The target is a STAS/SEC14 domain-containing protein from a Candidatus Thermofonsia Clade 1 bacterium.

Target sequence: MPIHIEWYDPENNIVLSTFIGDTELAEIEEALTTYIGFLEKSERMVHFMADMRQLGKAKGFAFSEIKLLQQFLKHPRMGYTVMIGRQPGVHFVLKVLSQLFNLRYATFGDVEEGARYLREVIRIHGL

Starting minibinder sequence: MLTDEEKEAHLDRLSNGLNVLIAMIEESGKLTEDEIKALVIAIAFYMAEEVEKNDLDDDDVDELHERNRKVVERAIA

Computed backbone of the complex, before any changes:
Amino acid sequence: MPIHIEWYDPENNIVLSTFIGDTELAEIEEALTTYIGFLEKSERMVHFMADMRQLGKAKGFAFSEIKLLQQFLKHPRMGYTVMIGRQPGVHFVLKVLSQLFNLRYATFGDVEEGARYLREVIRIHGL
Amino acid sequence: MLTDEEKEAHLDRLSNGLNVLIAMIEESGKLTEDEIKALVIAIAFYMAEEVEKNDLDDDDVDELHERNRKVVERAIA
């Protein structure tokens, strides 16, 4: 199971996904559907951390995932995003998504740093 | 390991590809804003694979995005 998704800090509506190894198309679709599920069930903004330090290769990408990705990013309760790890290709995609969807994101070296950032911006902005 | 000149040439090729595709999309006049965004996302994933394949770093990524920033902005304007 290459993508683990769980509440990291349910009180602050922070979700953590952990990517380990290679991913298949169906696993990415399932992950996006799960992200949308968190957003649909919450009355507040939901914030996402993606730990990509152990991410392998994605084995394809199709327009169906792009449709789900757009649904996720357009969601009215989509909050702040944090990437954990150094993946230059992922970094490029995030820059484009930020421009297309006004995605608010930051990058950190470990989960604890990312969580501290999220808790601080949540406190400052009352989210 | 790429030299600075080889990195520059690679960034030029990737940026030119995006510029051509966006120009073709704009000239067609047949795509909705959502369809244009979907194509930009698909192109971004292709470019991300090339970034990883060629071992480009975060500074190269920042430069690549800056070269294409206005083209992406026009595509969604």

Every structure here is computed, and every verdict on binding comes from a prediction of the interface, with nothing measured.

## Round 1: position 45

We change the binder by putting leucine in place of Phe45, on its second helix, and what follows for predicted binding is no net effect. The phenylalanine lies against the target's Phe61, Leu69 and Val93. Leucine keeps Phe61 and Val93 and trades Leu69 for Ile66, so this greasy patch seems not to need an aromatic ring. The starting design remains our template, the best design so far.

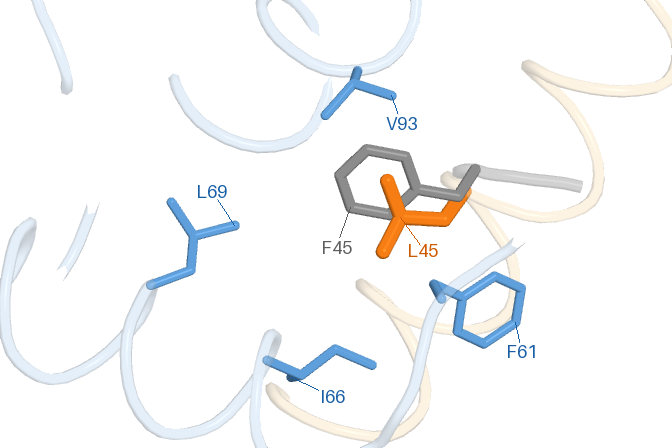
Leucine in place of Phe45, near the target's Phe61, Ile66, Leu69 and Val93, with the old side chain gray, the new one orange and target residues blue. The close-ups each come from a single predicted structure, whose polar contacts are dashed; the text follows the consensus of the predictions, so the two can differ.

## Round 2: position 48

What happens to predicted binding with tyrosine in place of Ala48 is that it goes down. The alanine, one turn further along the helix, sits against the target's Gly89. Tyrosine adds the target's Ala58, Val90 and Val93, but a rigid ring may be awkward where the two backbones come so close. We keep the alanine.

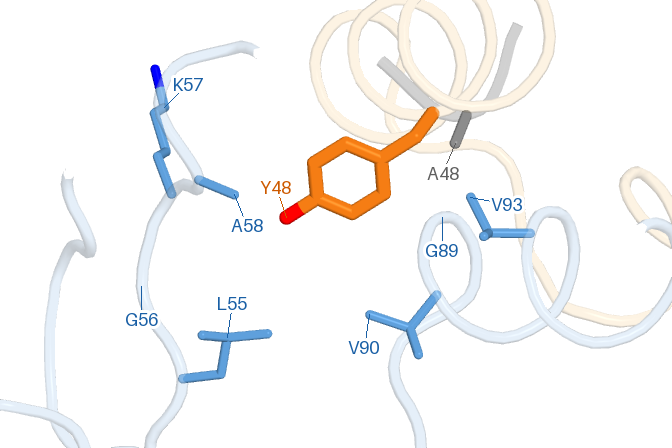
Tyrosine in place of Ala48, with the target's Ala58, Gly89, Val90 and Val93.

## Round 3: position 38

The predicted outcome of valine in place of Ala38 is no real change in binding. Alanine only grazes the target's Ile66 and Gln70, while valine settles against Phe63 and Ile66. However, the binder's neighboring Leu39 loses Phe63, so one contact may simply be replacing another. The template stands.

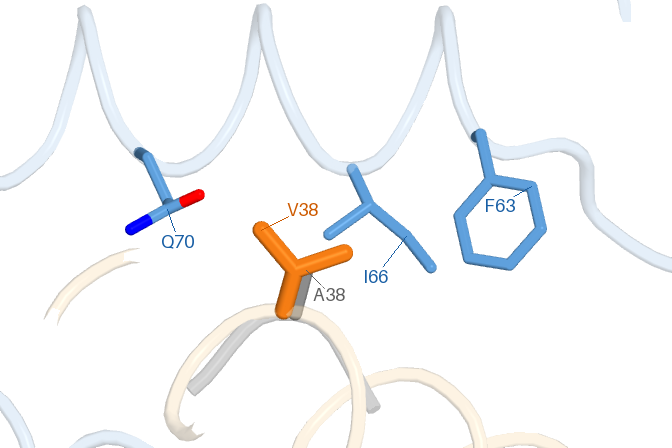
Valine in place of Ala38, with the target's Phe63, Ile66 and Gln70.

## Round 4: position 56

Valine in place of Leu56, when put into the template, shifts predicted binding unfavorably. Both side chains merely brush the target's Pro88, so their own contacts don't explain the loss. This residue is in the loop between the binder's second and third helices, and it may help position them. Leucine stays.

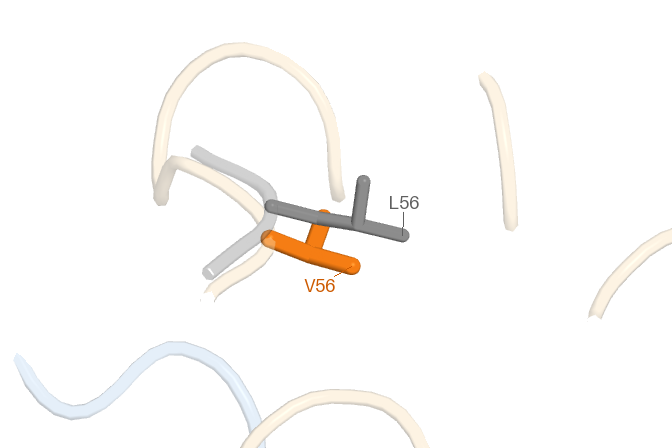
Valine in place of Leu56, with no target residue near enough to be drawn.

## Round 5: positions 41 and 61

Now the binder takes two mutations, tyrosine in place of Ile41 and tryptophan in place of Val61. What follows for predicted binding is severe impairment. In the template, Ile41 nestles among the target's Ile66, Gln70, Leu97, Leu100 and Phe101, and Val61, on the third helix, meets Pro88, His91, Phe92 and Lys95.

The mutant cannot be placed reliably on the target. Crowding by large rings is a plausible cause, though we can't tell which site is responsible. Neither mutation is kept.

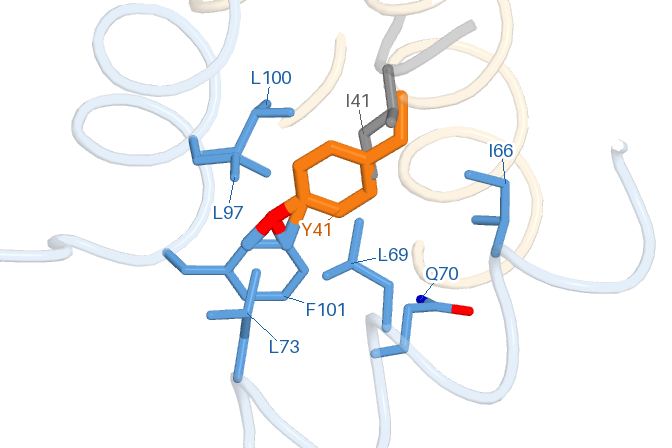
Tyrosine in place of Ile41, with the target's Ile66, Gln70, Leu97, Leu100 and Phe101.

## Round 6: positions 40 and 46

With isoleucine in place of Val40 and isoleucine in place of Tyr46, predicted binding goes up. Position 40 still rests on the target's Leu100, now with a slightly larger side chain. Tyr46 has no consistent partner, whereas Ile46 finds the target's Phe61. Nearby, the binder's Ala44 picks up the target's Phe92.

A better hydrophobic fit along the second helix is a reasonable reading, but we can't divide the credit. Both mutations enter the template.

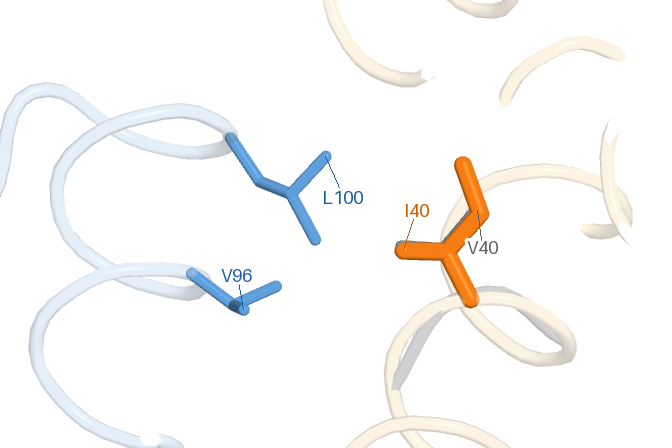
Isoleucine in place of Val40, with the target's Val96 and Leu100.

## Round 7: position 40

The predicted outcome of alanine in place of Ile40 is a large loss of binding. Alanine still touches the target's Leu100, but a lone methyl group presumably covers much less of it. Notice that a contact can survive while the side chain making it becomes too small to help much. Isoleucine stays.

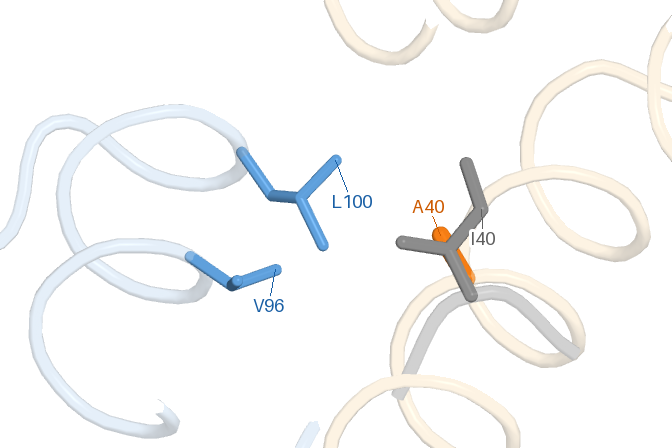
Alanine in place of Ile40, with the target's Val96 and Leu100.

## Round 8: position 41

Methionine in place of Ile41 leaves predicted binding about where it was. It keeps the target's Ile66, Gln70, Leu97 and Phe101, and exchanges Leu100 for Leu69. This largely nonpolar pocket apparently accepts a flexible chain as readily as a branched one. With nothing gained, the template keeps Ile41.

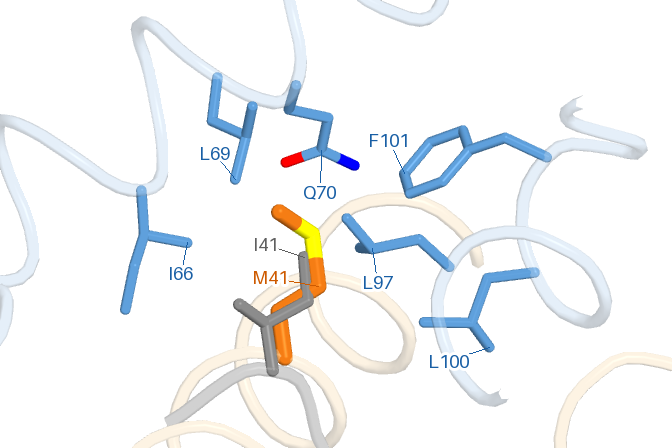
Methionine in place of Ile41, with the target's Ile66, Leu69, Gln70, Leu97, Leu100 and Phe101.

## Round 9: positions 40 and 65

We change the binder with valine in place of Ile40 and tyrosine in place of His65, and the prediction is impaired binding. Valine still meets the target's Leu100. Tyrosine, like histidine, lies along the target's Phe92, Lys95 and Val96 and hydrogen-bonds to Gln99.

The binder's Ala44 does lose Phe92, but the contacts otherwise explain little. Trimming position 40 would fit the alanine result, although the tyrosine could also be the cause. We keep neither.

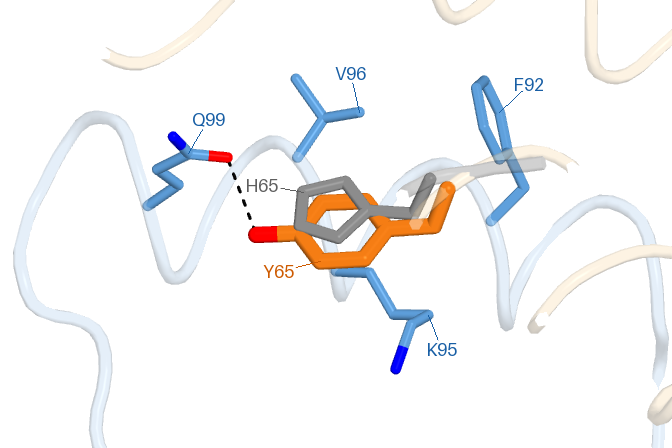
Tyrosine in place of His65, with the target's Phe92, Lys95, Val96 and Gln99.

## Round 10: position 39

What happens to predicted binding with valine in place of Leu39 is that it stays put. Leucine reaches the target's Phe63, and the shorter valine makes no lasting contact with the target. That suggests the Phe63 contact is dispensable. The template is unchanged.

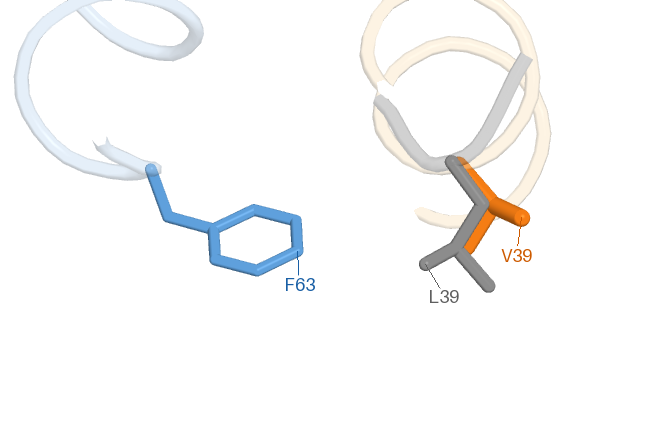
Valine in place of Leu39, with the target's Phe63.

## Round 11: positions 58 and 73

The predicted outcome of proline in place of Asp58, together with leucine in place of Glu73, is a loss of binding. Both sit on the third helix. Aspartate leans on the target's His91, and proline gives that up, while position 73 hardly reaches the target's Gln99 in either form. The binder's Ala44 and His65 also lose Phe92.

Proline may disturb the start of the helix, but the pair doesn't let us isolate that. Both are dropped.

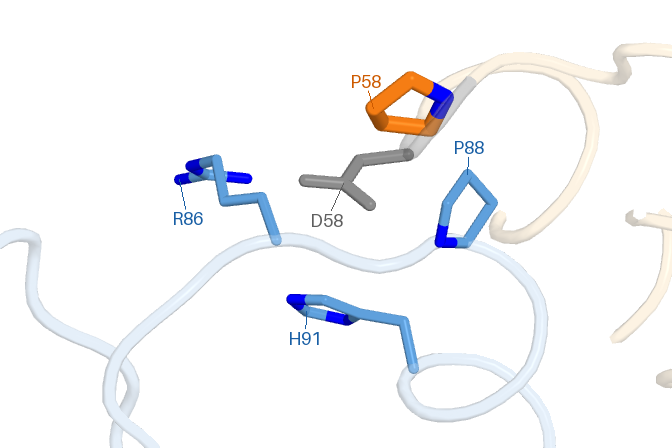
Proline in place of Asp58, with the target's Arg86, Pro88 and His91.

## Round 12: positions 45 and 64

Histidine in place of Phe45 and glutamate in place of Leu64, placed together in the template, shift predicted binding sharply for the worse. Phe45 normally covers the target's Phe61, Ile66 and Val93, and Leu64 lies against Phe92. The mutant yields no trustworthy bound structure.

Each mutation puts a polar group against a nonpolar surface, where it would give up water for little in return. Either could account for the result, and the template stands.

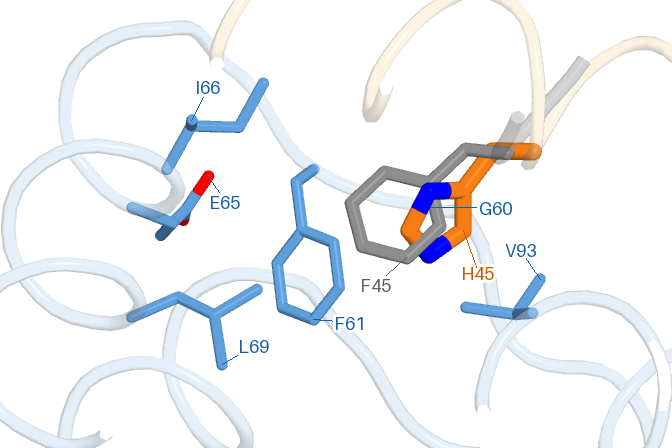
Histidine in place of Phe45, with the target's Phe61, Ile66, Leu69 and Val93.

## Round 13: position 76

Next the binder gets glutamine in place of Ile76, near its C-terminus, and what follows is weaker predicted binding. Isoleucine rests on the target's Leu100. Glutamine touches both Leu100 and Gln99, and even hydrogen-bonds to the Gln99 backbone. An exposed hydrogen bond competes with water, so it may not repay the loss of hydrophobic cover. We keep isoleucine.

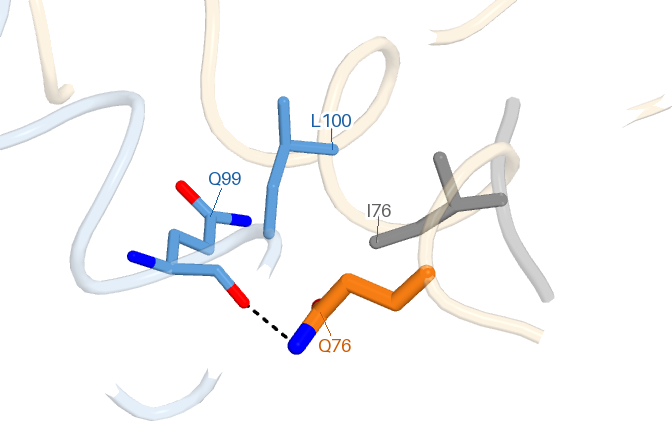
Glutamine in place of Ile76, with the target's Gln99 and Leu100.

## Round 14: positions 51 and 58

With leucine in place of Val51 and threonine in place of Asp58, predicted binding goes down. Valine, late in the second helix, fits against the target's Pro88 and Gly89, and leucine leaves both for Phe92. Threonine keeps the target's His91 and adds Arg86. Losing the close fit at Pro88 and Gly89 could be the cost, but neither mutation is tested alone, and neither is carried forward.

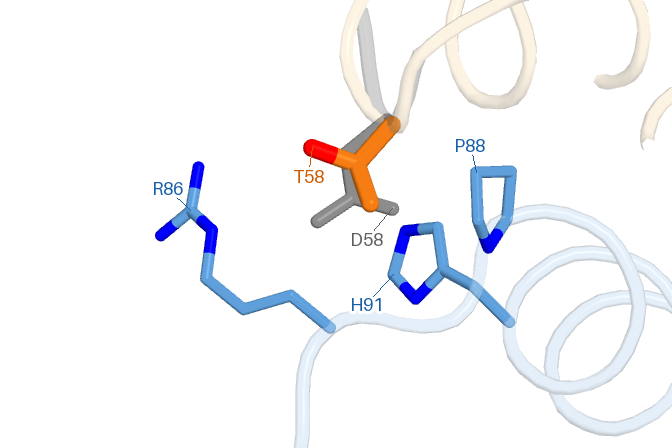
Threonine in place of Asp58, with the target's Arg86, Pro88 and His91.

## Round 15: position 65

The predicted outcome of serine in place of His65 is no real change in binding. Serine keeps only the target's Lys95, giving up Phe92, Val96 and the hydrogen bond to Gln99. So the histidine, however well connected it looks, seems to contribute little overall. The template retains it.

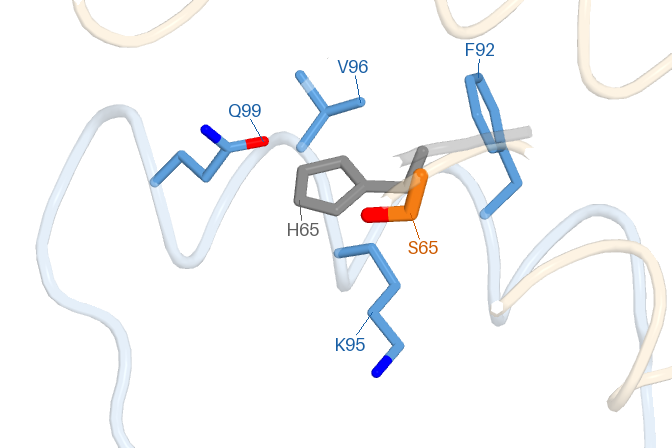
Serine in place of His65, with the target's Phe92, Lys95, Val96 and Gln99.

## Round 16: position 58

Asparagine in place of Asp58 shifts the template's predicted binding favorably. The mutation removes a negative charge while preserving the shape, and both side chains lie against the target's His91. Elsewhere, the binder's Asp34 gains a backbone hydrogen bond with the target's Gln70, but that also appears in variants that don't improve. The contacts offer no clear explanation. Asn58 joins the template.

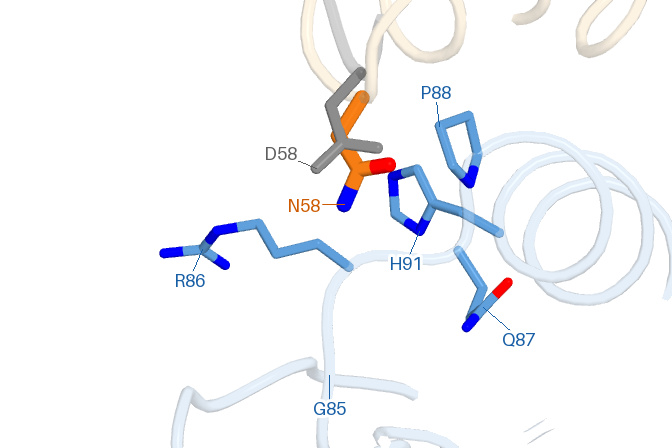
Asparagine in place of Asp58, with the target's Arg86, Gln87, Pro88 and His91.

## Round 17: positions 64 and 73

We change the binder with arginine in place of Leu64 and leucine in place of Glu73, and predicted binding is badly impaired. Arginine abandons the target's Phe92. Leu73 comes closer to the target's Gln99, but the binder's Lys37 loses its hold on Leu100.

This is the second large loss involving a charge at position 64, which points toward a need for a nonpolar residue there. Both cases include another mutation, so that remains an inference. The template stands.

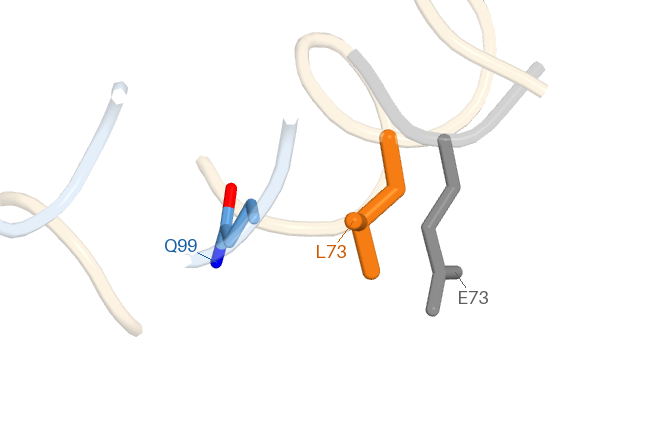
Leucine in place of Glu73, with the target's Gln99.

## Round 18: position 45

With leucine in place of Phe45, now on the updated template, predicted binding stays put. Both side chains contact the target's Phe61, Ile66 and Val93. As in the first round, a sizeable hydrophobic group seems to be enough. Phenylalanine stays.

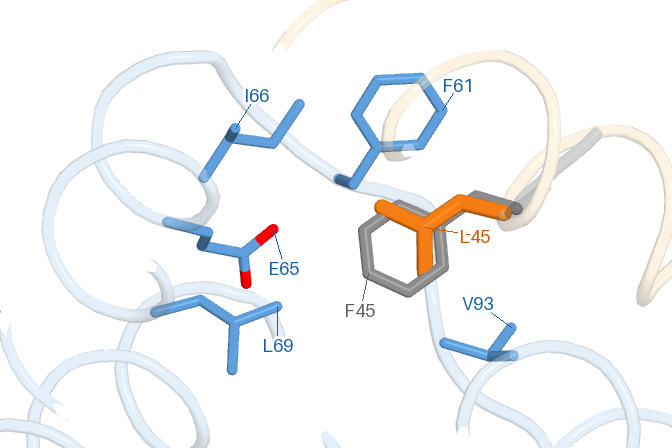
Leucine in place of Phe45, with the target's Phe61, Ile66, Leu69 and Val93.

## Round 19: position 48

The predicted outcome of methionine in place of Ala48 is no real change in binding. Methionine keeps the target's Gly89 and extends to Val90 and Val93, while the binder's Ile46 loses Phe61. Since tyrosine is predicted to hurt here, the site may tolerate length so long as the side chain can bend. We keep alanine.

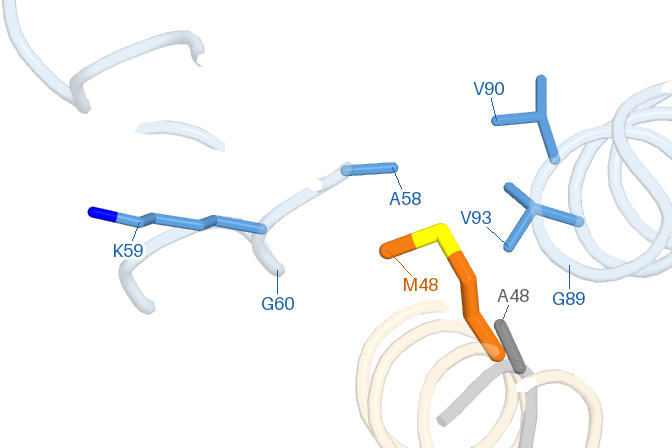
Methionine in place of Ala48, with the target's Ala58, Gly89, Val90 and Val93.

## What this target wants

The best design overall is the template from round 16, carrying Ile40, Ile46 and Asn58. It is predicted to bind far better than the starting design, and its modelled interface is a confident one.

Final sequence: MLTDEEKEAHLDRLSNGLNVLIAMIEESGKLTEDEIKALIIAIAFIMAEEVEKNDLDNDDVDELHERNRKVVERAIA

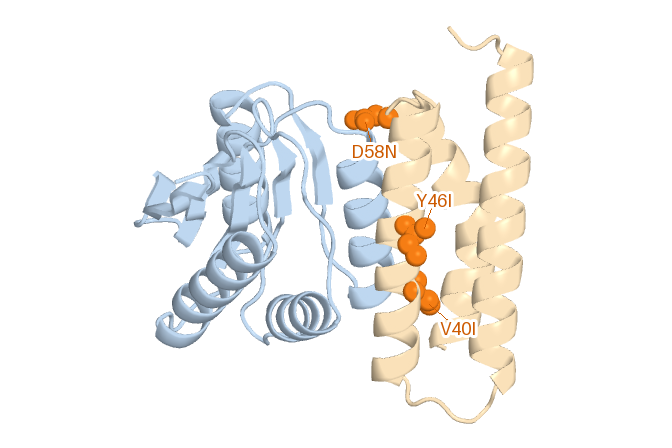
The final complex, with the target pale blue, the binder pale orange and the side chains that differ from the start as orange spheres.

The predictions favor a binder whose second and third helices cover the target's nonpolar surface. At binder position 40, they favor isoleucine against the target's Leu100, with another isoleucine at 76 covering the same residue. Position 41 takes isoleucine or methionine in the pocket formed by the target's Ile66, Leu97 and Phe101. Position 45 takes phenylalanine or leucine over the target's Phe61 and Val93.

Near the target's Gly89, binder position 48 suits alanine or flexible methionine, and at 58, beside the target's His91, asparagine is preferred to aspartate. Paired mutations give more tentative support to Ile46, Val51, Val61 and Leu64 on the binder. Its positions 38, 39 and 65 have some latitude.

The predictions disfavor alanine at binder position 40, tyrosine at 48, valine at 56 and glutamine at 76. With less certainty, they also warn against large rings at 41 and 61, and polar or charged groups at 45 and 64. What they favor is well-fitted hydrophobic cover, and extra contacts alone do not assure a gain.